The target was a diadenosine tetraphosphate hydrolase from Bacteroidota, possibly a single domain of it. The site engaged by the 65-residue minibinder spanned strands, helices and connecting loops.

Target sequence: MIDFTNIEYLKNGNPRQIQAYKTLTENKVLEILAEFDPILAGTIPINIDIENSDLDIICYWENKTDFITKITSAFENKTDFKIWEANIDEHESVIANFKIEEFEIEIFGQNVPTQNQNGYKHMVIEHKILQSKDENFRLEIIKLKQNGYKTEPAFGKLLGLKNNPYKELLDYQV

Starting binder sequence: MKYLEKYKKIFNKENEKAIEEYLKKNPNPTADELFEVVMKYHEGGSPEYYWEITEELLKEFRKEQ

Predicted complex (target, then binder):
């Protein structure tokens, strides 16, 4: 099982994982976010990335305004910087998007500890499923994603889930 | 069109048009079929959020039939 609480596992991974490691460390992205319990989530950590896969960083804030101020101060000069708010899963959420080098980066913050956020839970269960299946399963996930599927729906399709894959994966037994 | 009124703050104009045109041609989609249309023009944010909106949108559309 990979320790997802740091990015050292990316160092010797696939080409995009190695590039992600370099970009995040040289720009001190996780160091800047350190007070917000940051975790890199999404497809790159679990080796199902495609050519344009983003860097998704989930964060925990206790004070929303302080989080917005910190993100803006740190990243507002990055290419295509945007920050906005939404209610997601009945939680106030702050989303920031920007680019560094070849990566689109999304920072997603809630008043929920990061290991209790769905982004982390989905990544962990998807990792476990990938470990339980063969290489052909992983390649089929990648193929679906290349054809436009989002990650959880792609897992849902291959696993035969019939309803909301974002909810059903949370209870999936490996 | 009432089924989209609740979501005008969430969808851009291209996305709204695509959803309307799709539902006129395909009035009985599955949630994952409509979800692909919803996600076609989105400008970021959580796909899980848009999946739940898709399910609500489909329920509202069916009520207006």
């Amino acid at each position: 099982m990979i320790d997802f609480t740091n990015i050292e596992y990316l160092k010797n991974g696939n080409p995009r994982q190695i590039q992600a490691y370099k970009t995040l460390t040289e720009n001190k992205v996780l160091e800047i976010l350190a007070e917000f319990d940051p975790i890199l989530a999404g497809t790159i950590p679990i080796n199902i990335d495609i050519e344009n896969s983003d860097l998704d960083i989930i964060c925990y804030w206790e004070n929303k305004t302080d989080f917005i101020t910190k993100i803006t101060s740190a990243f507002e000069n990055k290419t295509d910087f945007k920050i906005w708010e939404a209610n997601i899963d009945e939680h106030e959420s702050v989303i920031a998007n920007f680019k560094i080098e070849e990566f689109e980066i999304e920072i997603f913050g809630q008043n929920v500890p990061t290991q209790n956020q769905n982004g982390y839970k989905h990544m962990v269960i998807e990792h476990k499923i990938l470990q339980s299946k063969d290489e052909n399963f992983r390649l089929e996930i990648i193929k679906l994603k290349q054809n436009g599927y989002k990650t959880e729906p792609a897992f849902g399709k291959l696993l035969g889930l019939k309803n909301n894959p974002y909810k059903e994966l949370l209870d999936y037994q490996v | 069109m009432k089924y989209l009124e609740k979501y005008k703050k969430i969808f851009n104009k291209e996305n709204e048009k695509a959803i309307e045109e799709y539902l006129k041609k395909n009035p009985n989609p599955t949630a994952d079929e409509l979800f692909e249309v919803v996600m076609k023009y989105h400008e970021g944010g959580s796909p899980e959020y848009y999946w739940e909106i898709t399910e609500e949108l489909l329920k509202e559309f069916r009520k207006e039939q």

Binder helix 3 supplied most of the starting interface. Its P47, E48 and W51 gathered around target Y166, and its E52 formed a salt bridge with target K167. In the preceding loop, binder S46 rested against target I88.

All structures and effects on binding were computational predictions, not measurements. Each design was made from and compared with the template, the best binder up to that point. Edits always refer to binder residues.

## Design 1: F35Y+E55M

F35Y+E55M was predicted to weaken binding. Binder F35, in helix 2, had lightly touched target K150, P153 and Y166, while binder E55, in helix 3, had grazed target N164. The variant could not be placed reliably, and neither edit could be blamed individually.

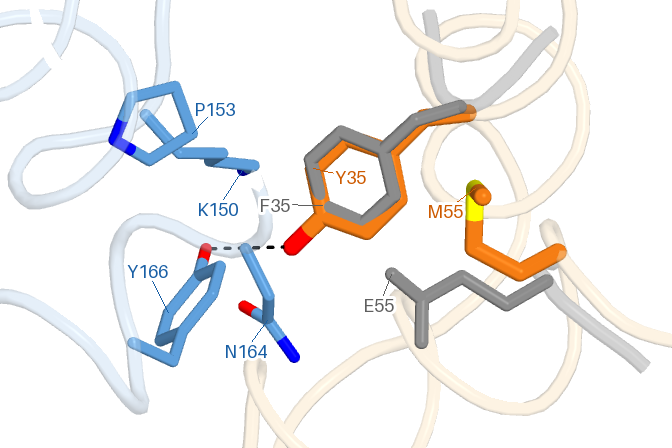
F35Y+E55M near target K150, P153, N164 and Y166, with old side chains in gray, new ones in orange and target residues in blue. In every panel, a dashed line is a polar contact in that particular model; the text counts only contacts that most of the models share.

## Design 2: E43M+E55D

E43M+E55D was predicted to be tolerated, without a gain, and the template was kept. The loop methionine brushed target W84 as well as K82, whereas the shorter aspartate lost touch with target N164. Binder E36 gained packing against target G148 and a hydrogen bond to the target Y149 backbone, and binder W51 exchanged target P153 for N163.

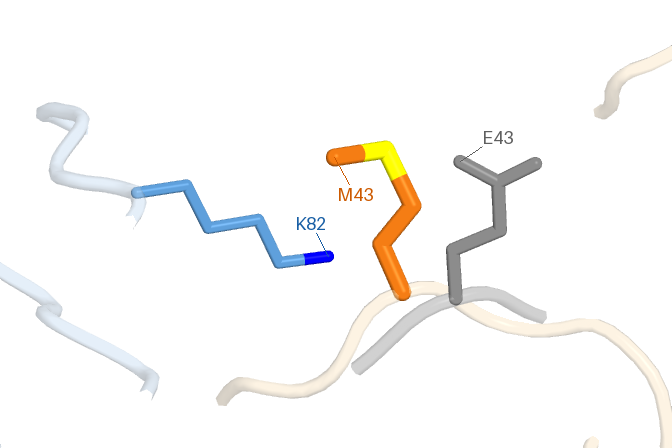
E43M beside target K82.

## Design 3: F35P+P47L

The calculation disfavored F35P+P47L and gave no dependable binding mode. Both original residues had touched target Y166. Proline lacks a backbone amide hydrogen and may have disturbed binder helix 2, although its effect was not separated from that of the leucine.

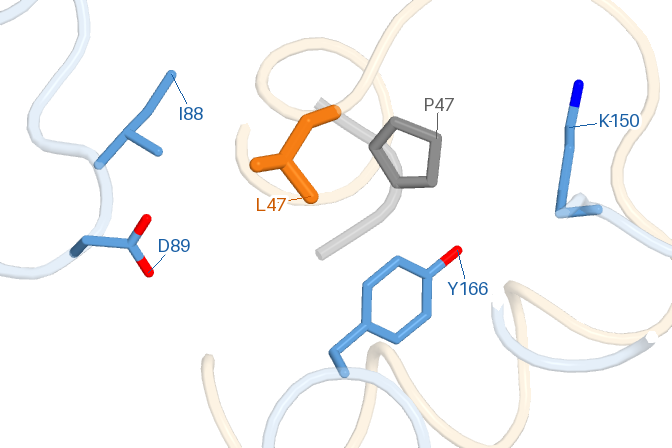
P47L with target I88, D89, K150 and Y166.

## Design 4: F35H+E48W

Predicted affinity decreased with F35H+E48W, and the binder's placement became uncertain. Binder E48 had hydrogen-bonded to target N118 and lain against target Y166. A bulky indole might not fit there, but the more polar ring at binder position 35 could also have contributed.

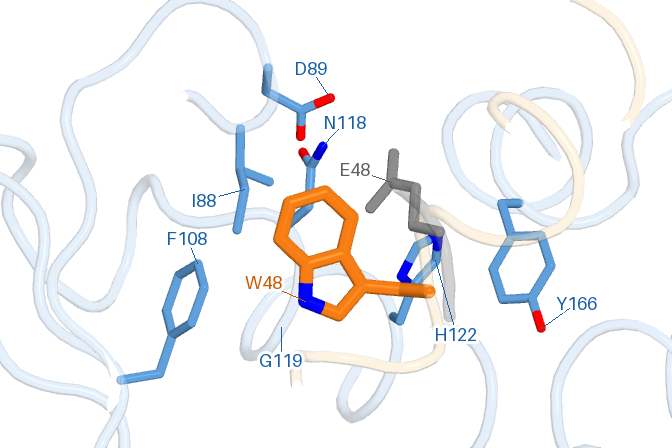
E48W among target D89, F108, N118, H122 and Y166.

## Design 5: E36D

E36D left predicted affinity essentially unchanged and was not retained. The glutamate, in helix 2, had skimmed target Y149, and the aspartate skimmed target G148 and Y149. Shortening a loosely engaged acid apparently mattered little.

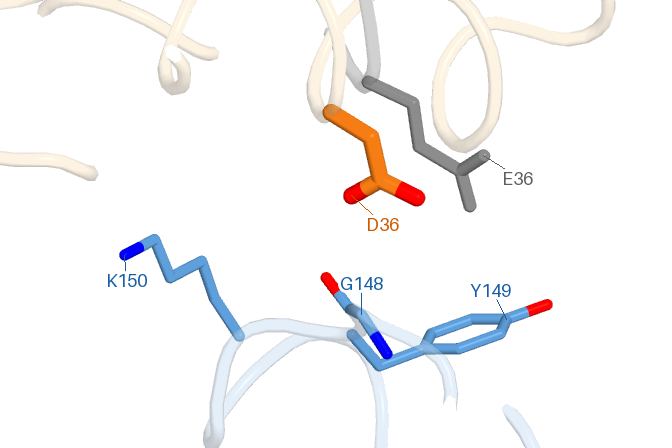
E36D next to target G148, Y149 and K150.

## Design 6: E48N

E48N was predicted to impair binding. It removed a negative charge near target D89, which might have seemed helpful, yet no well-defined complex emerged. Asparagine may have been too short to preserve the glutamate's hydrogen bond to target N118 and its packing against target Y166.

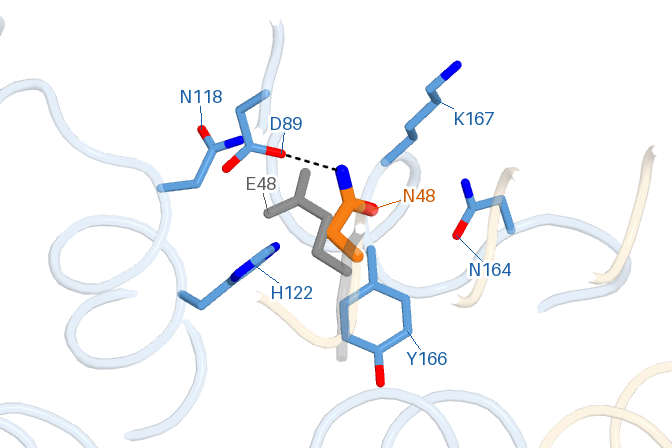
E48N with target D89, N118, H122 and Y166.

## Design 7: W51V

W51V was predicted to be damaging. The tryptophan had covered target P153, N164, P165 and Y166, and without it the binder had no clear position. A small, branched valine probably could not span this patch, and it is also less suited to a helix.

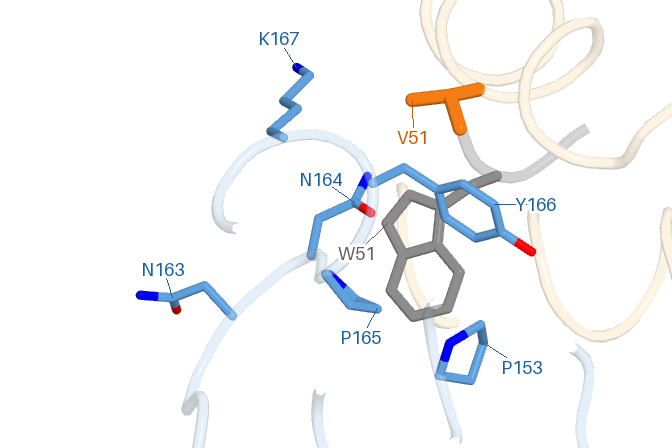
W51V facing target P153, N164, P165 and Y166.

## Design 8: P47G+E52A

P47G+E52A was neutral in the calculation and was not carried forward. Glycine kept only a trace of the proline's contact with target Y166, and alanine gave up the salt bridge to target K167. Neither original side chain therefore appeared essential, at least in this combination.

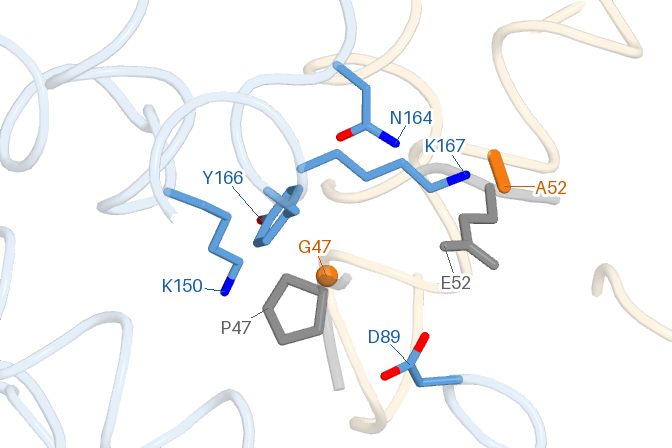
P47G+E52A near target N164, Y166 and K167.

## Design 9: E48Y

With E48Y, binding was predicted to weaken. The complex was too uncertain for new contacts to be assigned. Although tyrosine can form hydrogen bonds, its rigid ring presumably could not reproduce the glutamate's fit against target N118 and Y166.

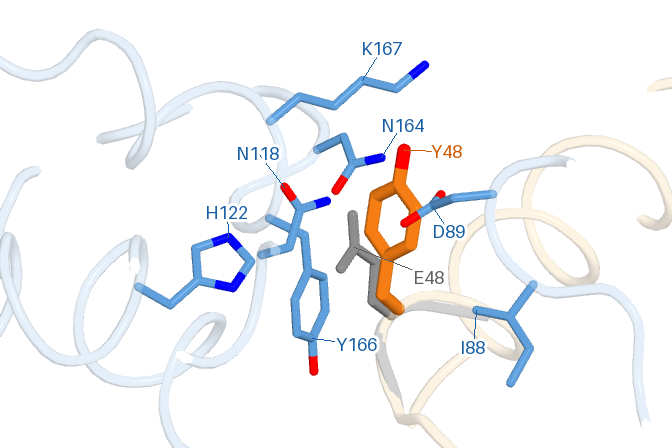
E48Y laid onto the template's pose, with target D89, N118, H122 and Y166.

## Design 10: E43Y

E43Y was predicted to be tolerated but offered no advantage, so the template stood. Faint contact with target K82 gave way to packing against target W84, and binder F35 settled against target Y166. Added aromatic contact was evidently not sufficient here.

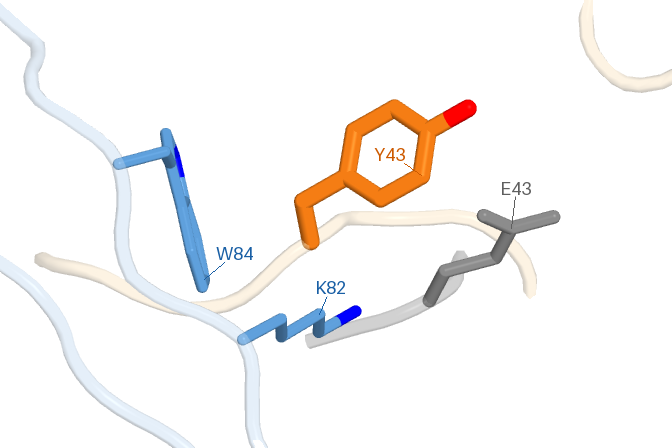
E43Y beside target K82 and W84.

## Design 11: E48R

E48R was disfavored by the calculation. Arginine could in principle have paired with target D89, but no credible arrangement was found. Together with the other replacements here, this suggested that the glutamate's size and hydrogen bond to target N118 outweighed any charge repulsion.

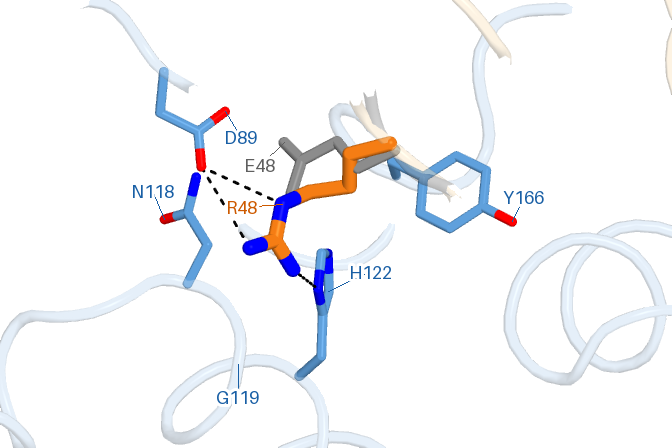
E48R among target D89, N118, H122 and Y166.

## Design 12: F35W

F35W decreased predicted affinity and left the binding mode unresolved. The phenylalanine's light contacts with target K150, P153 and Y166 did not readily explain this sensitivity. A need for its particular size and nonpolar character would also fit the paired designs containing tyrosine, proline or histidine here.

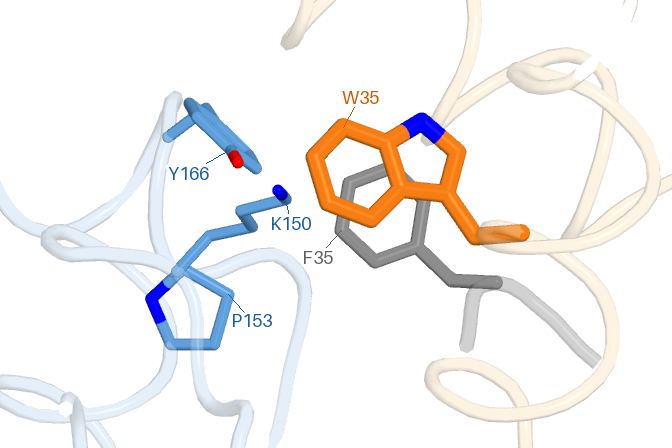
F35W with target K150, P153 and Y166.

## Design 13: E52M

E52M was predicted to be damaging, and the binder could not be docked with confidence. Methionine could not keep the salt bridge to target K167, but alanine had lost it without penalty in design 8. The contacts thus left this result unexplained.

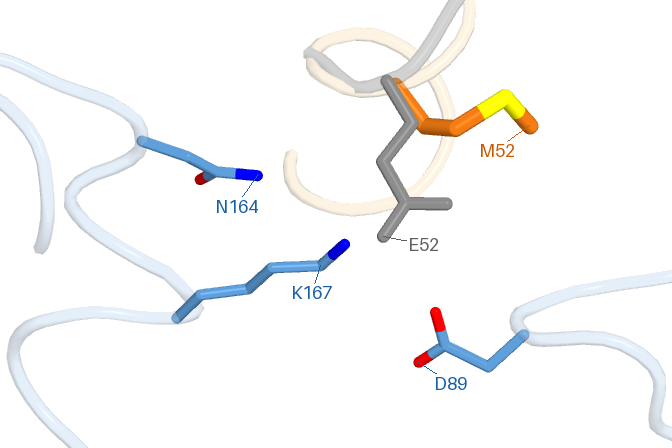
E52M superimposed on the template's pose, near target D89, N164 and K167.

## Design 14: W51Y

W51Y was predicted to strengthen binding, and this design became the template. Tyrosine retained packing against target N164, P165 and Y166 but not P153, while binder F35 gained packing against target Y166. Set beside the valine result, this suggested that the patch needed an aromatic face and accommodated the single ring better.

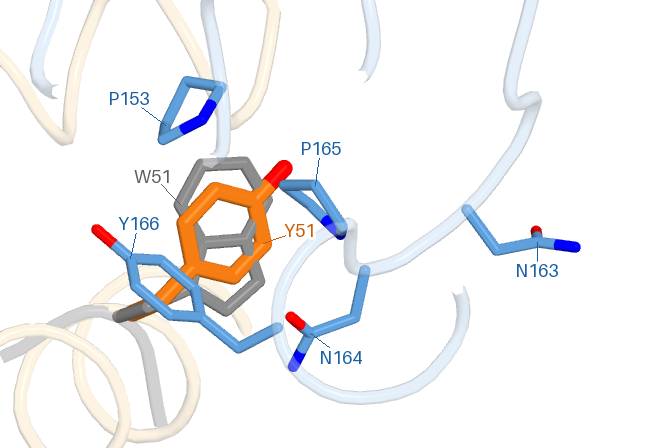
W51Y facing target P153, N164, P165 and Y166.

## Design 15: E36F+H42Y

E36F+H42Y was predicted to be advantageous, and both edits joined W51Y in the template. Binder E36 had by then rested on target G148, and phenylalanine extended this contact across target N147, G148 and Y149. In the binder loop, Y42 lay against target K150, whereas histidine had lacked a steady partner. Either ring could have helped by burying more surface, but neither was tested alone.

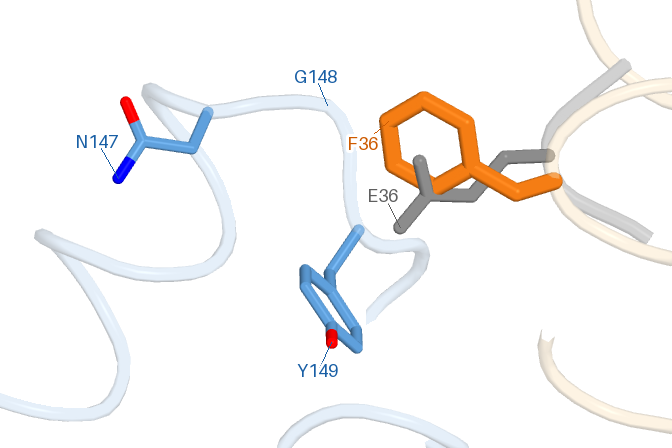
E36F next to target N147, G148 and Y149.

## Design 16: G45I

G45I was predicted to impair binding and was discarded. The loop glycine had made a backbone hydrogen bond to target E106. Isoleucine instead packed against target W84, I88 and I95, and binder Y42 lost its contact with target K150. The new hydrophobic packing apparently did not repay these losses, perhaps because the loop relied on glycine's backbone freedom.

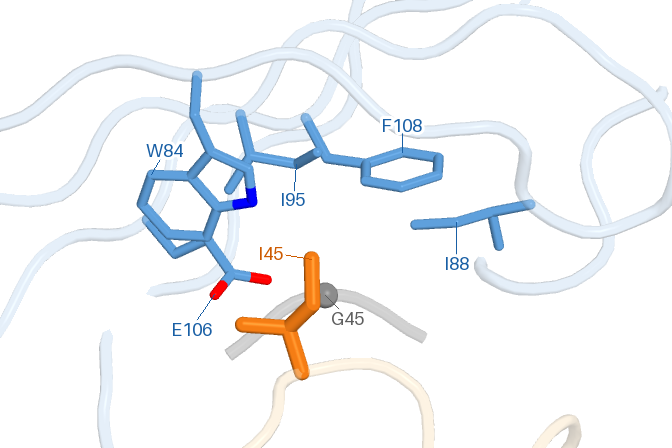
G45I among target W84, I88, I95, E106 and F108.

## Design 17: E52N

Predicted affinity increased greatly with E52N, which was adopted. In the template, binder E52 had made only glancing contact with target N164 and K167. The shorter, neutral asparagine hydrogen-bonded to target N164, a plausible source of the gain and a bond unavailable to the alanine or methionine side chains. The gain came despite lost packing of binder F35 against target Y166 and binder Y42 against target K150.

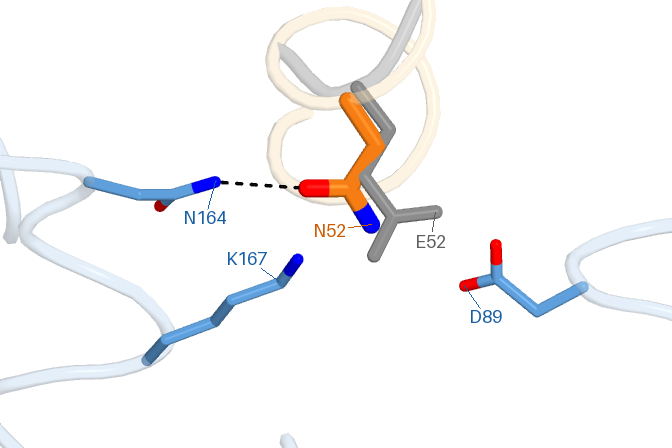
E52N near target D89, N164 and K167.

## Final design and interface preferences

Design 17 was the best overall. It carried E36F+H42Y+W51Y+N at position 52 (E52N), had a confidently modelled interface and was predicted to bind far more strongly than the starting binder.

Final binder sequence: MKYLEKYKKIFNKENEKAIEEYLKKNPNPTADELFFVVMKYYEGGSPEYYYNITEELLKEFRKEQ

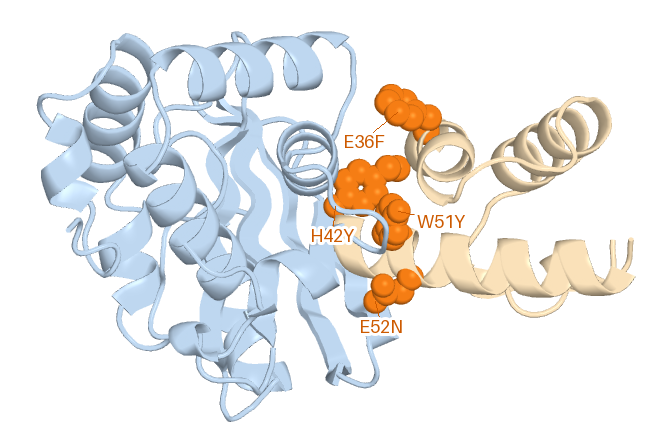
The final complex, with the target in pale blue, the binder in pale orange and side chains differing from the start as orange spheres.

The predictions favored an interface centered on binder helix 3. Position 48 preferred glutamate, which hydrogen-bonded to target N118 despite the nearby target D89. Position 51 called for an aromatic ring, preferably tyrosine, over target N164, P165 and Y166. Position 52 did best with asparagine, which joined binder E55 in hydrogen bonding to target N164.

In helix 2, the calculations favored keeping binder F35 against target K150 and P153, with binder M39 also resting on that lysine. Binder F36 covered target G148 and Y149, although it was favored only jointly with binder Y42, which ended without a steady contact. Glycine was preferred at binder position 45, where the backbone bonded to target E106. Nearby, binder E43 formed a salt bridge with target K82, and binder S46 and Y49 packed against target I88.

The predictions argued against replacing binder E48 or F35, shrinking position 51 to valine, placing methionine at 52, or trading the backbone hydrogen bond at 45 for hydrophobic bulk.